# Design review: a nanobody against a Burkholderiales polyketide cyclase / dehydrase and lipid transport protein

Target sequence, possibly one domain of the protein: MAYFSHSILLNVGADKAWDALRDVGNLHTRLVRGFVVECEFDGSARLLTFANGVRTTERIVAISESNRRVSWSAISERIAHHNASAQVVPEGPGSCRFIWSVDVLPDSIAPSIEAMVQAGLQSIKLTLEQEGAV

Starting nanobody (VHH): QVQLQESGGGLVQAGGSLRLSCAASGRTISNYDMAWFRQTPGKEREFVAAIWRAPNLPLYADSVKGRLTISRGNAKNTVSLQMNVLKPDDTAVYYCAAHDVSDFFAPPYWGQGTQVTVSS

The two are predicted to dock like this:
Amino acid sequence: MAYFSHSILLNVGADKAWDALRDVGNLHTRLVRGFVVECEFDGSARLLTFANGVRTTERIVAISESNRRVSWSAISERIAHHNASAQVVPEGPGSCRFIWSVDVLPDSIAPSIEAMVQAGLQSIKLTLEQEGAV
Amino acid sequence: QVQLQESGGGLVQAGGSLRLSCAASGRTISNYDMAWFRQTPGKEREFVAAIWRAPNLPLYADSVKGRLTISRGNAKNTVSLQMNVLKPDDTAVYYCAAHDVSDFFAPPYWGQGTQVTVSS
């Protein structure tokens, strides 16, 4: 069984980061620009196209305003179980920590997903710290 | 099937440099996202760096950003990791990994690893 959690410090306020994270159908423009290039959201699931050509369906599991947390599950015949969460935690004025955690089975796919999470965290920082980000 | 072999590890003093290489055979690396992971005894394998097939963009863990550089050598079918300003905490076995982008949730192909030891 595999679990990992990674985070990145953002030099933006928690409310700005949360406003982007909670808008689950617009992550390709608001959260991870250049990492995800297309997103089709039907109200419950999003079909993503990543910049490297990977396509993924993700079911949105929960959006918690009070915890500034979103959770989702990636769907694939190769996945026995996947749950991921992203949470924004304030860390002083004008800064916050973005925490991305994953539980996955089987263990053998975890390193590939972890690499994508690290790439995503870098994209989040670049997207949110740019002027003009929405 | 792609097969990966790392080389270039060794013993180096803190502040020194090493260049790791990952040679691929059986397939060209042009169809793969390439990555480096590292592992110390008693700890889980840790992501270090990746370079996507398209766009050809390097990505780094925060712990190594600014000190390590990943690059892709298509002519030699290799991926390299230039490691500068090495610290004792960089001591680990370094693994090259290849992920077939057409099958995102497939397990990566792994090399056998190369030991890097940084003495203080």

The site comprised a target helix, including P111 to Q122, and the loops around target F35, N52 and R78. On the binder, framework F37 and F47 lay against the helix, CDR1 D33 hydrogen-bonded to target N52, and CDR2 W52 reached both the loops and the helix. In CDR3, D103 formed a salt bridge with target R78, while F104 and F105 supplied aromatic packing.

All structures and outcomes here were computed, each effect coming from a comparison of predicted interfaces rather than a measurement. Numbering is sequential along each chain and follows no antibody scheme. All substitutions were in the binder.

## CDR2 and CDR3 across the site

Step 1 introduced P107E, and the target was predicted to be held more weakly than by the starting design, which remained the current lead. The CDR3 proline had rested on target S108 and I109, whereas the variant could not be placed reliably. A flexible, charged glutamate probably suited the neighbourhood of that isoleucine poorly.

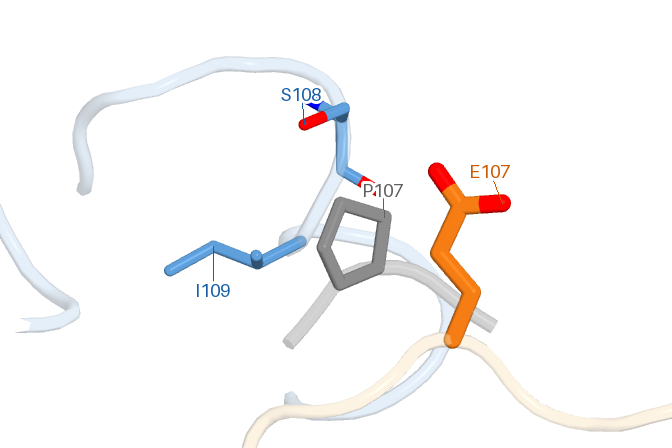
P107E, with the old side chain in gray, the new one in orange, and target S108 and I109 in blue. These views use one predicted model apiece and draw its polar contacts as dashes; some don't hold up in repeat predictions, and the text doesn't count them.

With W52F applied in step 2, predicted binding was enhanced, and the variant became the current lead. Tryptophan had touched target F35, A51, N52, M116 and A119; phenylalanine kept only the last two. The contacts alone did not explain the gain, though the smaller ring may have fitted more easily.

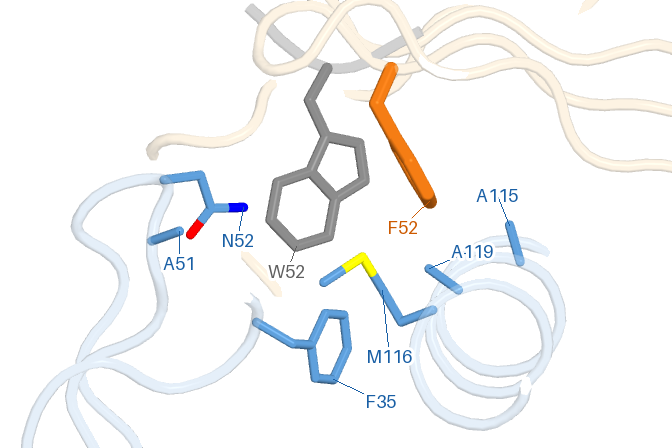
W52F beside target F35, A51, N52, A115, M116 and A119.

In step 3, the R53G variant was expected to associate less readily than the current lead and was dropped. The CDR2 arginine had only grazed target N52, and glycine made no lasting contact. With so little contact at stake, added backbone flexibility was a plausible cause.

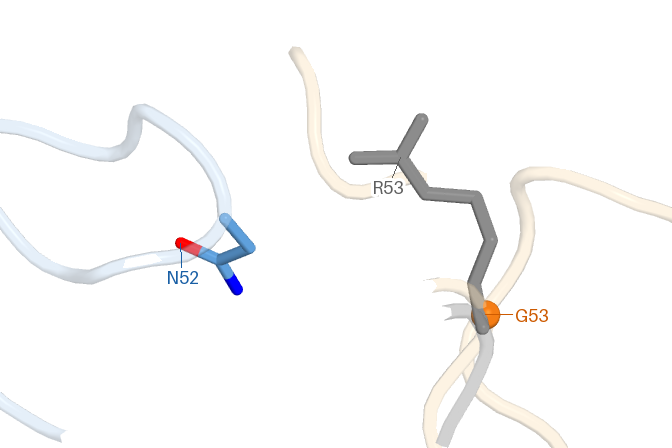
R53G beside target N52.

Step 4 assessed F105L, whose computed binding was far weaker than the current lead's, so F105 stayed. Its ring had lain against target T56, S76, R78, I79 and I113, and the leucine variant had no dependable placement. Hydrophobicity alone seemed insufficient for this patch, which probably needed a broad, flat ring.

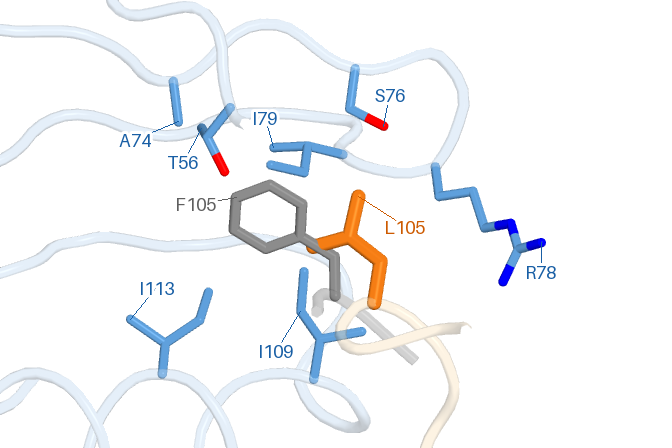
F105L among target T56, A74, S76, R78, I79, I109 and I113.

The P55T+P58I variant of step 5 gained predicted affinity, and both substitutions were carried forward. Neither CDR2 proline had touched the target consistently, nor did I58. T55, however, lay against target A51 and hydrogen-bonded to its backbone, including through its own main chain. Threonine offers a hydroxyl and an amide hydrogen that proline lacks, although the gain could not be assigned to either substitution.

The binder also shifted. Its D33 settled against target N52 and its F47 moved from target E114 to A119 and Q122, while its F37 left target P111 and its F52 left target A119.

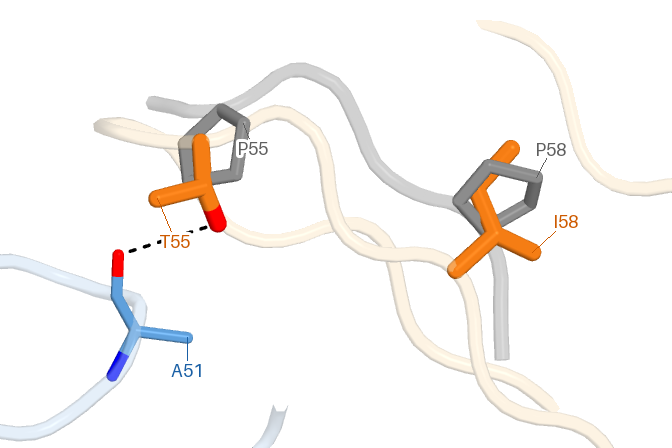
P55T+P58I near target A51, with the old binder laid onto the new pose.

Step 6 brought F52N+F105D, with which the target was predicted to be held far more weakly, and the pair was discarded. Binder F52 had covered target F35, N52 and M116, and binder F105 had covered target S76, R78, I79 and I109. No trustworthy complex emerged. Losing both rings likely removed more nonpolar packing than any attraction between aspartate and target R78 could repay.

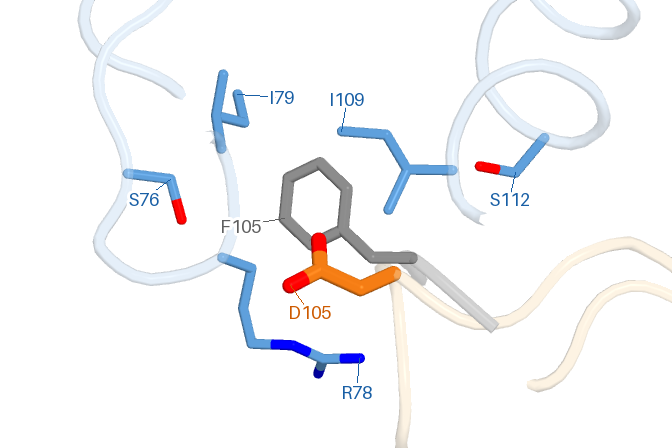
F105D laid onto the earlier design's pose, with target S76, R78, I79, I109 and S112.

## CDR3 along the target helix

With H99F+A106G in step 7, modelled binding was enhanced, and this became the current lead. Binder H99 had touched target S112, and phenylalanine reached A115 as well. Binder A106 had brushed target R78 and S112, whereas glycine made a backbone hydrogen bond to S112, and binder F104 lost its own bond to that serine. Binder F105 gained target I113, and binder D62 no longer sat near the like-charged target E129. Better nonpolar packing, a closer backbone approach or both may have helped.

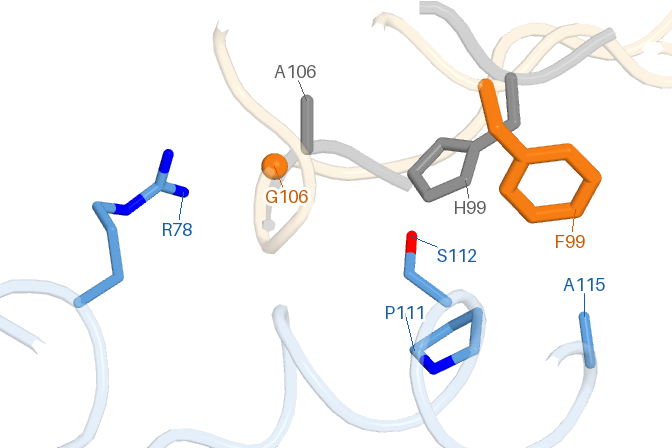
H99F+A106G with target R78, P111, S112 and A115.

In step 8, the P108T variant was expected to associate far less readily than the current lead and was set aside. Binder P108 had leaned on target P111, and with threonine the binding arrangement became uncertain. The proline may have both supplied a nonpolar contact and held the end of CDR3 in shape.

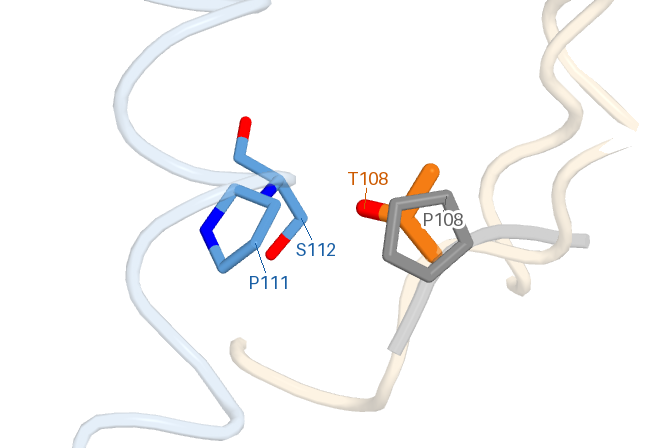
P108T beside target P111 and S112.

## The target's F35 and N52 loops and the adjoining helix

Step 9 assessed L57P, whose predicted binding was far weaker than the current lead's, so L57 stayed. The leucine had covered target G34 and F35, while proline held no stable contact. Binder F47, L59 and D62 also lost contacts with target A119, S123 and Q122, respectively, although CDR3 gained target T56 and S108. Proline probably removed useful packing and may have distorted CDR2.

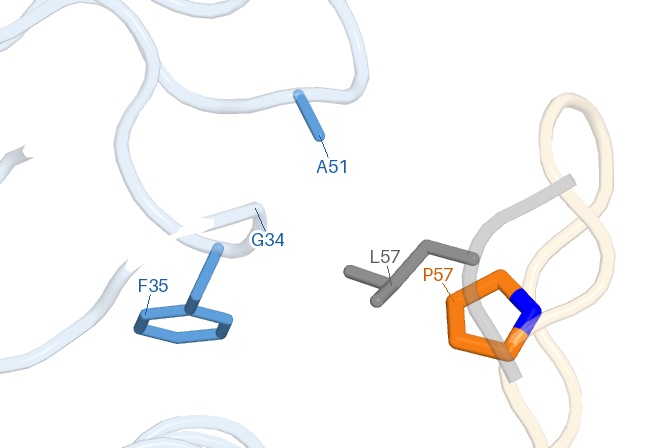
L57P beside target G34, F35 and A51.

The T55R+V101F variant of step 10 lost much of its computed affinity and was not kept. Binder position 55 traded target A51 for V37, position 101 stayed against target N52, and binder P108 gained target S112. Leaving A51 or crowding N52 with a ring could each have been costly, but the step did not separate them.

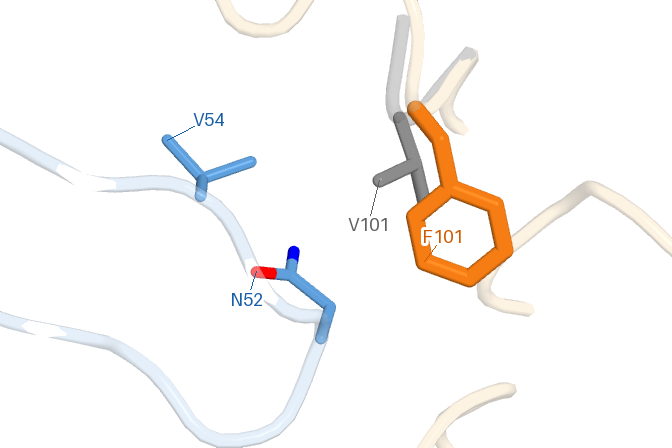
V101F beside target N52 and V54.

Step 11 introduced F99Y, and the target was predicted to be held more weakly, so F99 was retained. Both rings touched target S112 and A115. Binder F37 lost target A115, while binder F52 gained target N52 and binder E44 no longer lay near the like-charged target E114. These mixed changes gave no clear explanation, though the added hydroxyl may have been awkward to bury.

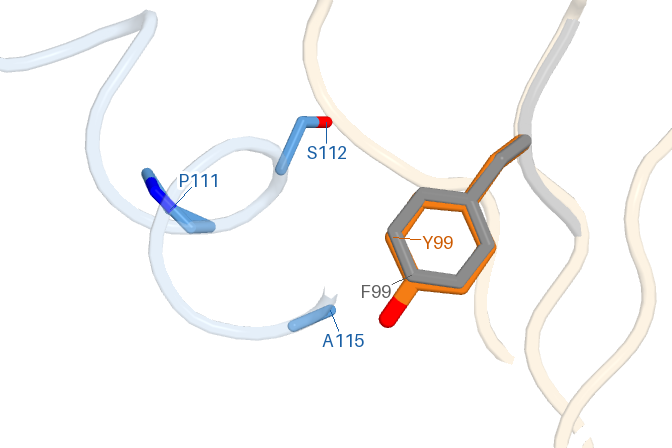
F99Y beside target P111, S112 and A115.

With R53A applied in step 12, predicted binding was enhanced, and the substitution joined the current lead. The arginine had by then been hydrogen-bonded to the backbone of target N52, and alanine only skimmed A51 and N52. However, binder F52 gained target N52 and binder F104 recovered its backbone bond to target S112, while binder L59 lost target F35. Alanine may have let its neighbours settle without loosening the loop, as glycine perhaps had in an earlier design.

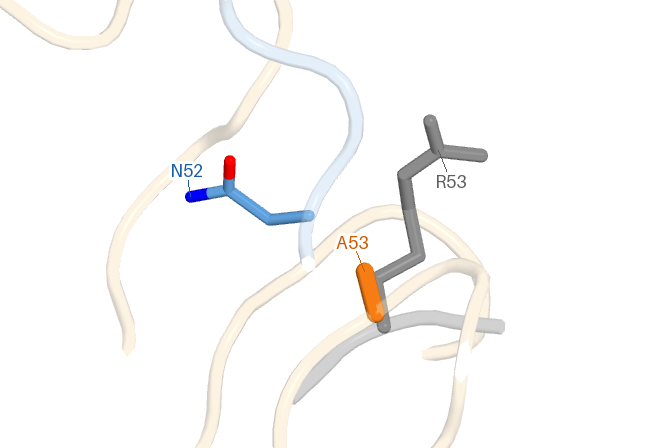
R53A beside target N52.

In step 13, the L57A+F99Y variant was expected to associate far less readily than the current lead and was dropped. Binder L57 had spanned target G34, F35 and A51, and binder F99 had met target S112 and A115; the variant could not be positioned with confidence. F99Y alone had cost less, albeit before R53A, which suggested that shortening the leucine added to the loss.

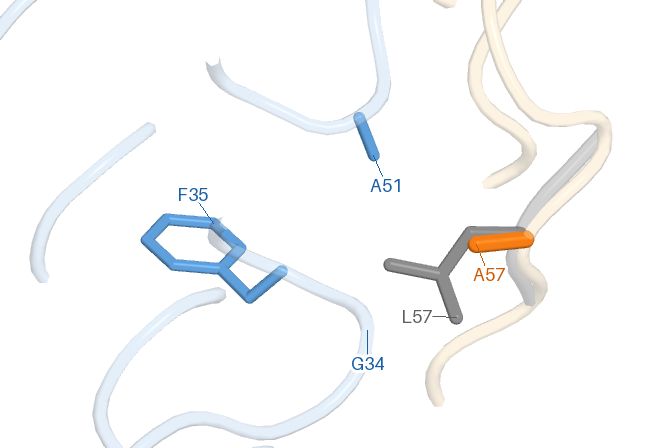
L57A laid onto the earlier design's pose, with target G34, F35 and A51.

## From the target's R78 loop across to N52

Step 14 assessed F105W, whose modelled binding was about on par with the current lead's, and F105 stayed. Tryptophan preserved the contacts with target S76, R78, I79, I109 and I113, added T56 and hydrogen-bonded to S76. Binder L59, F104 and P108 gained packing, but binder F52 lost target N52 and binder F104 lost its bond to target S112. The patch apparently accepted a larger aromatic, with gains and losses roughly cancelling.

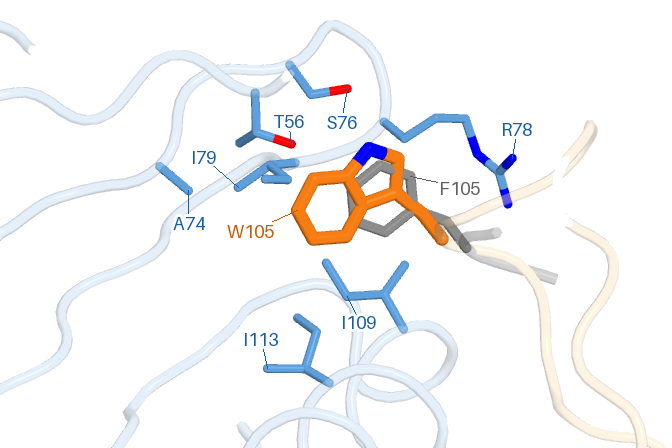
F105W among target T56, A74, S76, R78, I79, I109 and I113.

The F52I+L59R variant of step 15 lost predicted affinity heavily and was discarded. Binder F52 had contacted target F35, A51, N52 and M116, and binder L59 had lain on target A119 and S123. The variant gave no reliable complex. A branched isoleucine may have replaced the ring poorly, or arginine may have put charge on an uncharged stretch of helix.

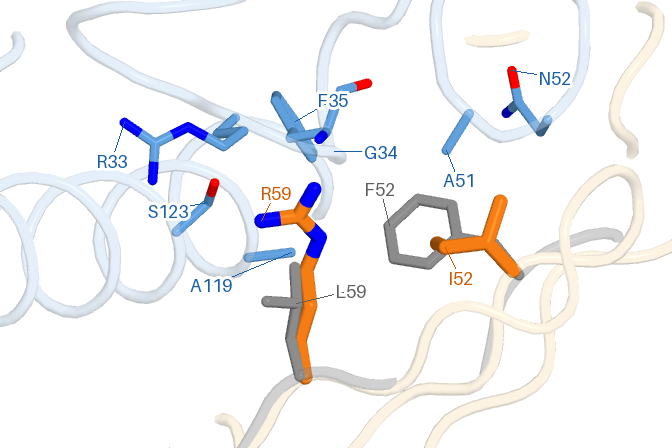
F52I+L59R laid onto the earlier design's pose, with target R33, G34, F35, A51, N52, A119 and S123.

Step 16 brought D33S+F99W, with which the target was predicted to be held more weakly, leaving the current lead unchanged. Serine lost the aspartate's hydrogen bond to target N52 and scarcely reached it. Tryptophan kept the contacts with target S112 and A115 and added a hydrogen bond to S112. That bond seemingly failed to offset the shorter side chain at 33, the extra bulk at 99, or both.

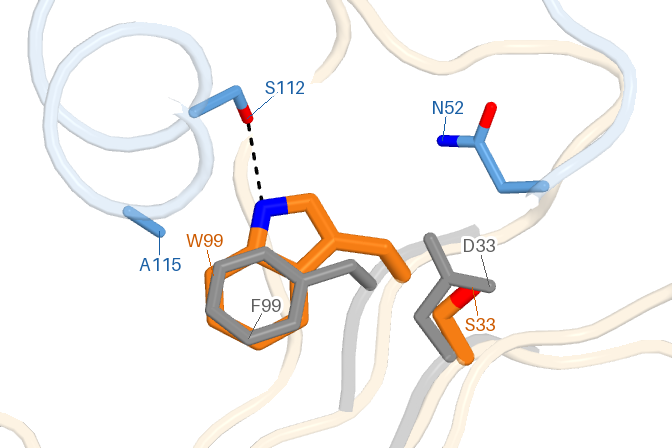
D33S+F99W with target N52, S112 and A115.

With A53P+D103K in step 17, computed binding was greatly reduced, and neither substitution was kept. Proline gave up the alanine's light touch on target A51 and N52, and lysine lost the aspartate's salt bridge with target R78. Placing a positive charge near that arginine was a likely cause, though proline could also have strained CDR2.

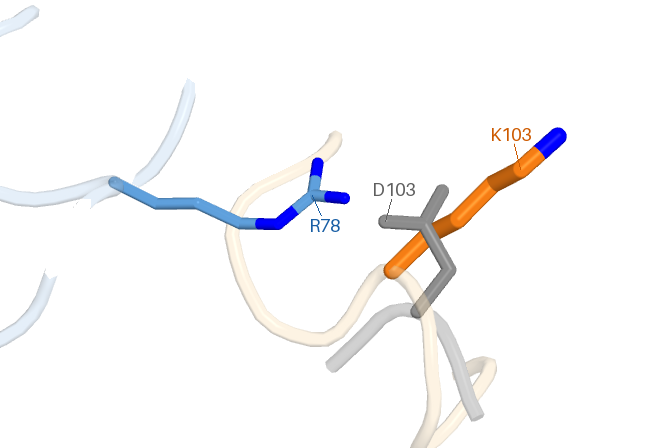
D103K beside target R78.

In step 18, the D33H+V101Y variant was expected to associate far less readily than the current lead and was set aside. Binder D33 and V101 had both touched target N52, the aspartate also through a hydrogen bond. The variant's placement was too uncertain to interpret, but two larger rings may have overcrowded the asparagine.

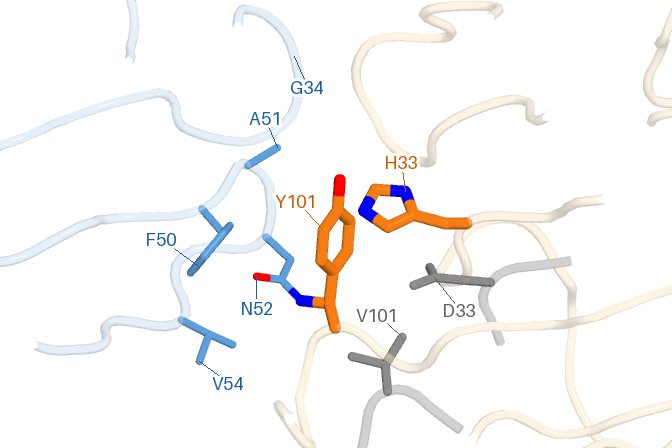
D33H+V101Y with target G34, F50, A51, N52 and V54.

## The whole interface

The best design was the lead from step 12, carrying W52F+R53A+P55T+P58I+H99F+A106G. Its predicted binding was far stronger than the starting design's, and its interface was modelled with confidence.

Final nanobody: QVQLQESGGGLVQAGGSLRLSCAASGRTISNYDMAWFRQTPGKEREFVAAIFAATNLILYADSVKGRLTISRGNAKNTVSLQMNVLKPDDTAVYYCAAFDVSDFFGPPYWGQGTQVTVSS

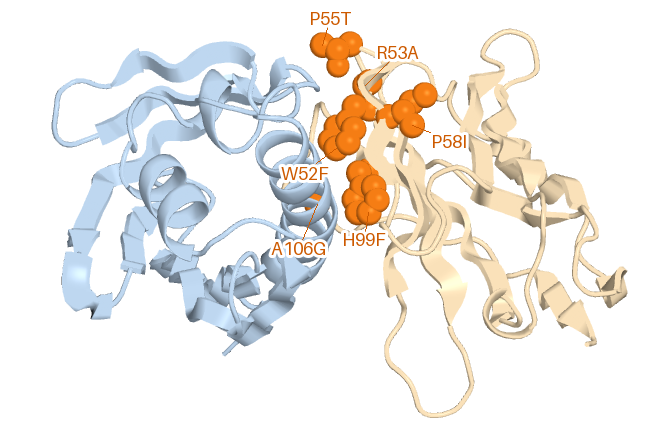
The final complex, with the target in pale blue, the binder in pale orange and the side chains that differ from the start as orange spheres.

The predictions favored an interface carried by aromatic side chains. At binder position 105, phenylalanine or tryptophan suited the patch around target R78, I79 and I113, and leucine did not. Phenylalanine was preferred to tryptophan at binder 52, beside target F35 and M116, and to tyrosine at binder 99, against target S112 and A115. Binder F37, F47 and F104 also lined the helix but were never varied.

Around these rings, the predictions favored binder L57 over target G34 and F35, binder P107 and P108 near the start of the helix, and alanine at binder 53. They also favored binder D33 and a compact V101 at target N52, binder T55 at target A51, binder L59 at target A119, binder D103 opposite target R78, and binder G106 at target S112, although this group was tested only in paired substitutions.

The single substitutions argued against glycine at binder 53, proline at 57, glutamate at 107 and threonine at 108. Less directly, the pairs argued against non-aromatic residues at binder 52, a shortened side chain at 57, positive charge at 55, 59 or 103, and added bulk around target N52.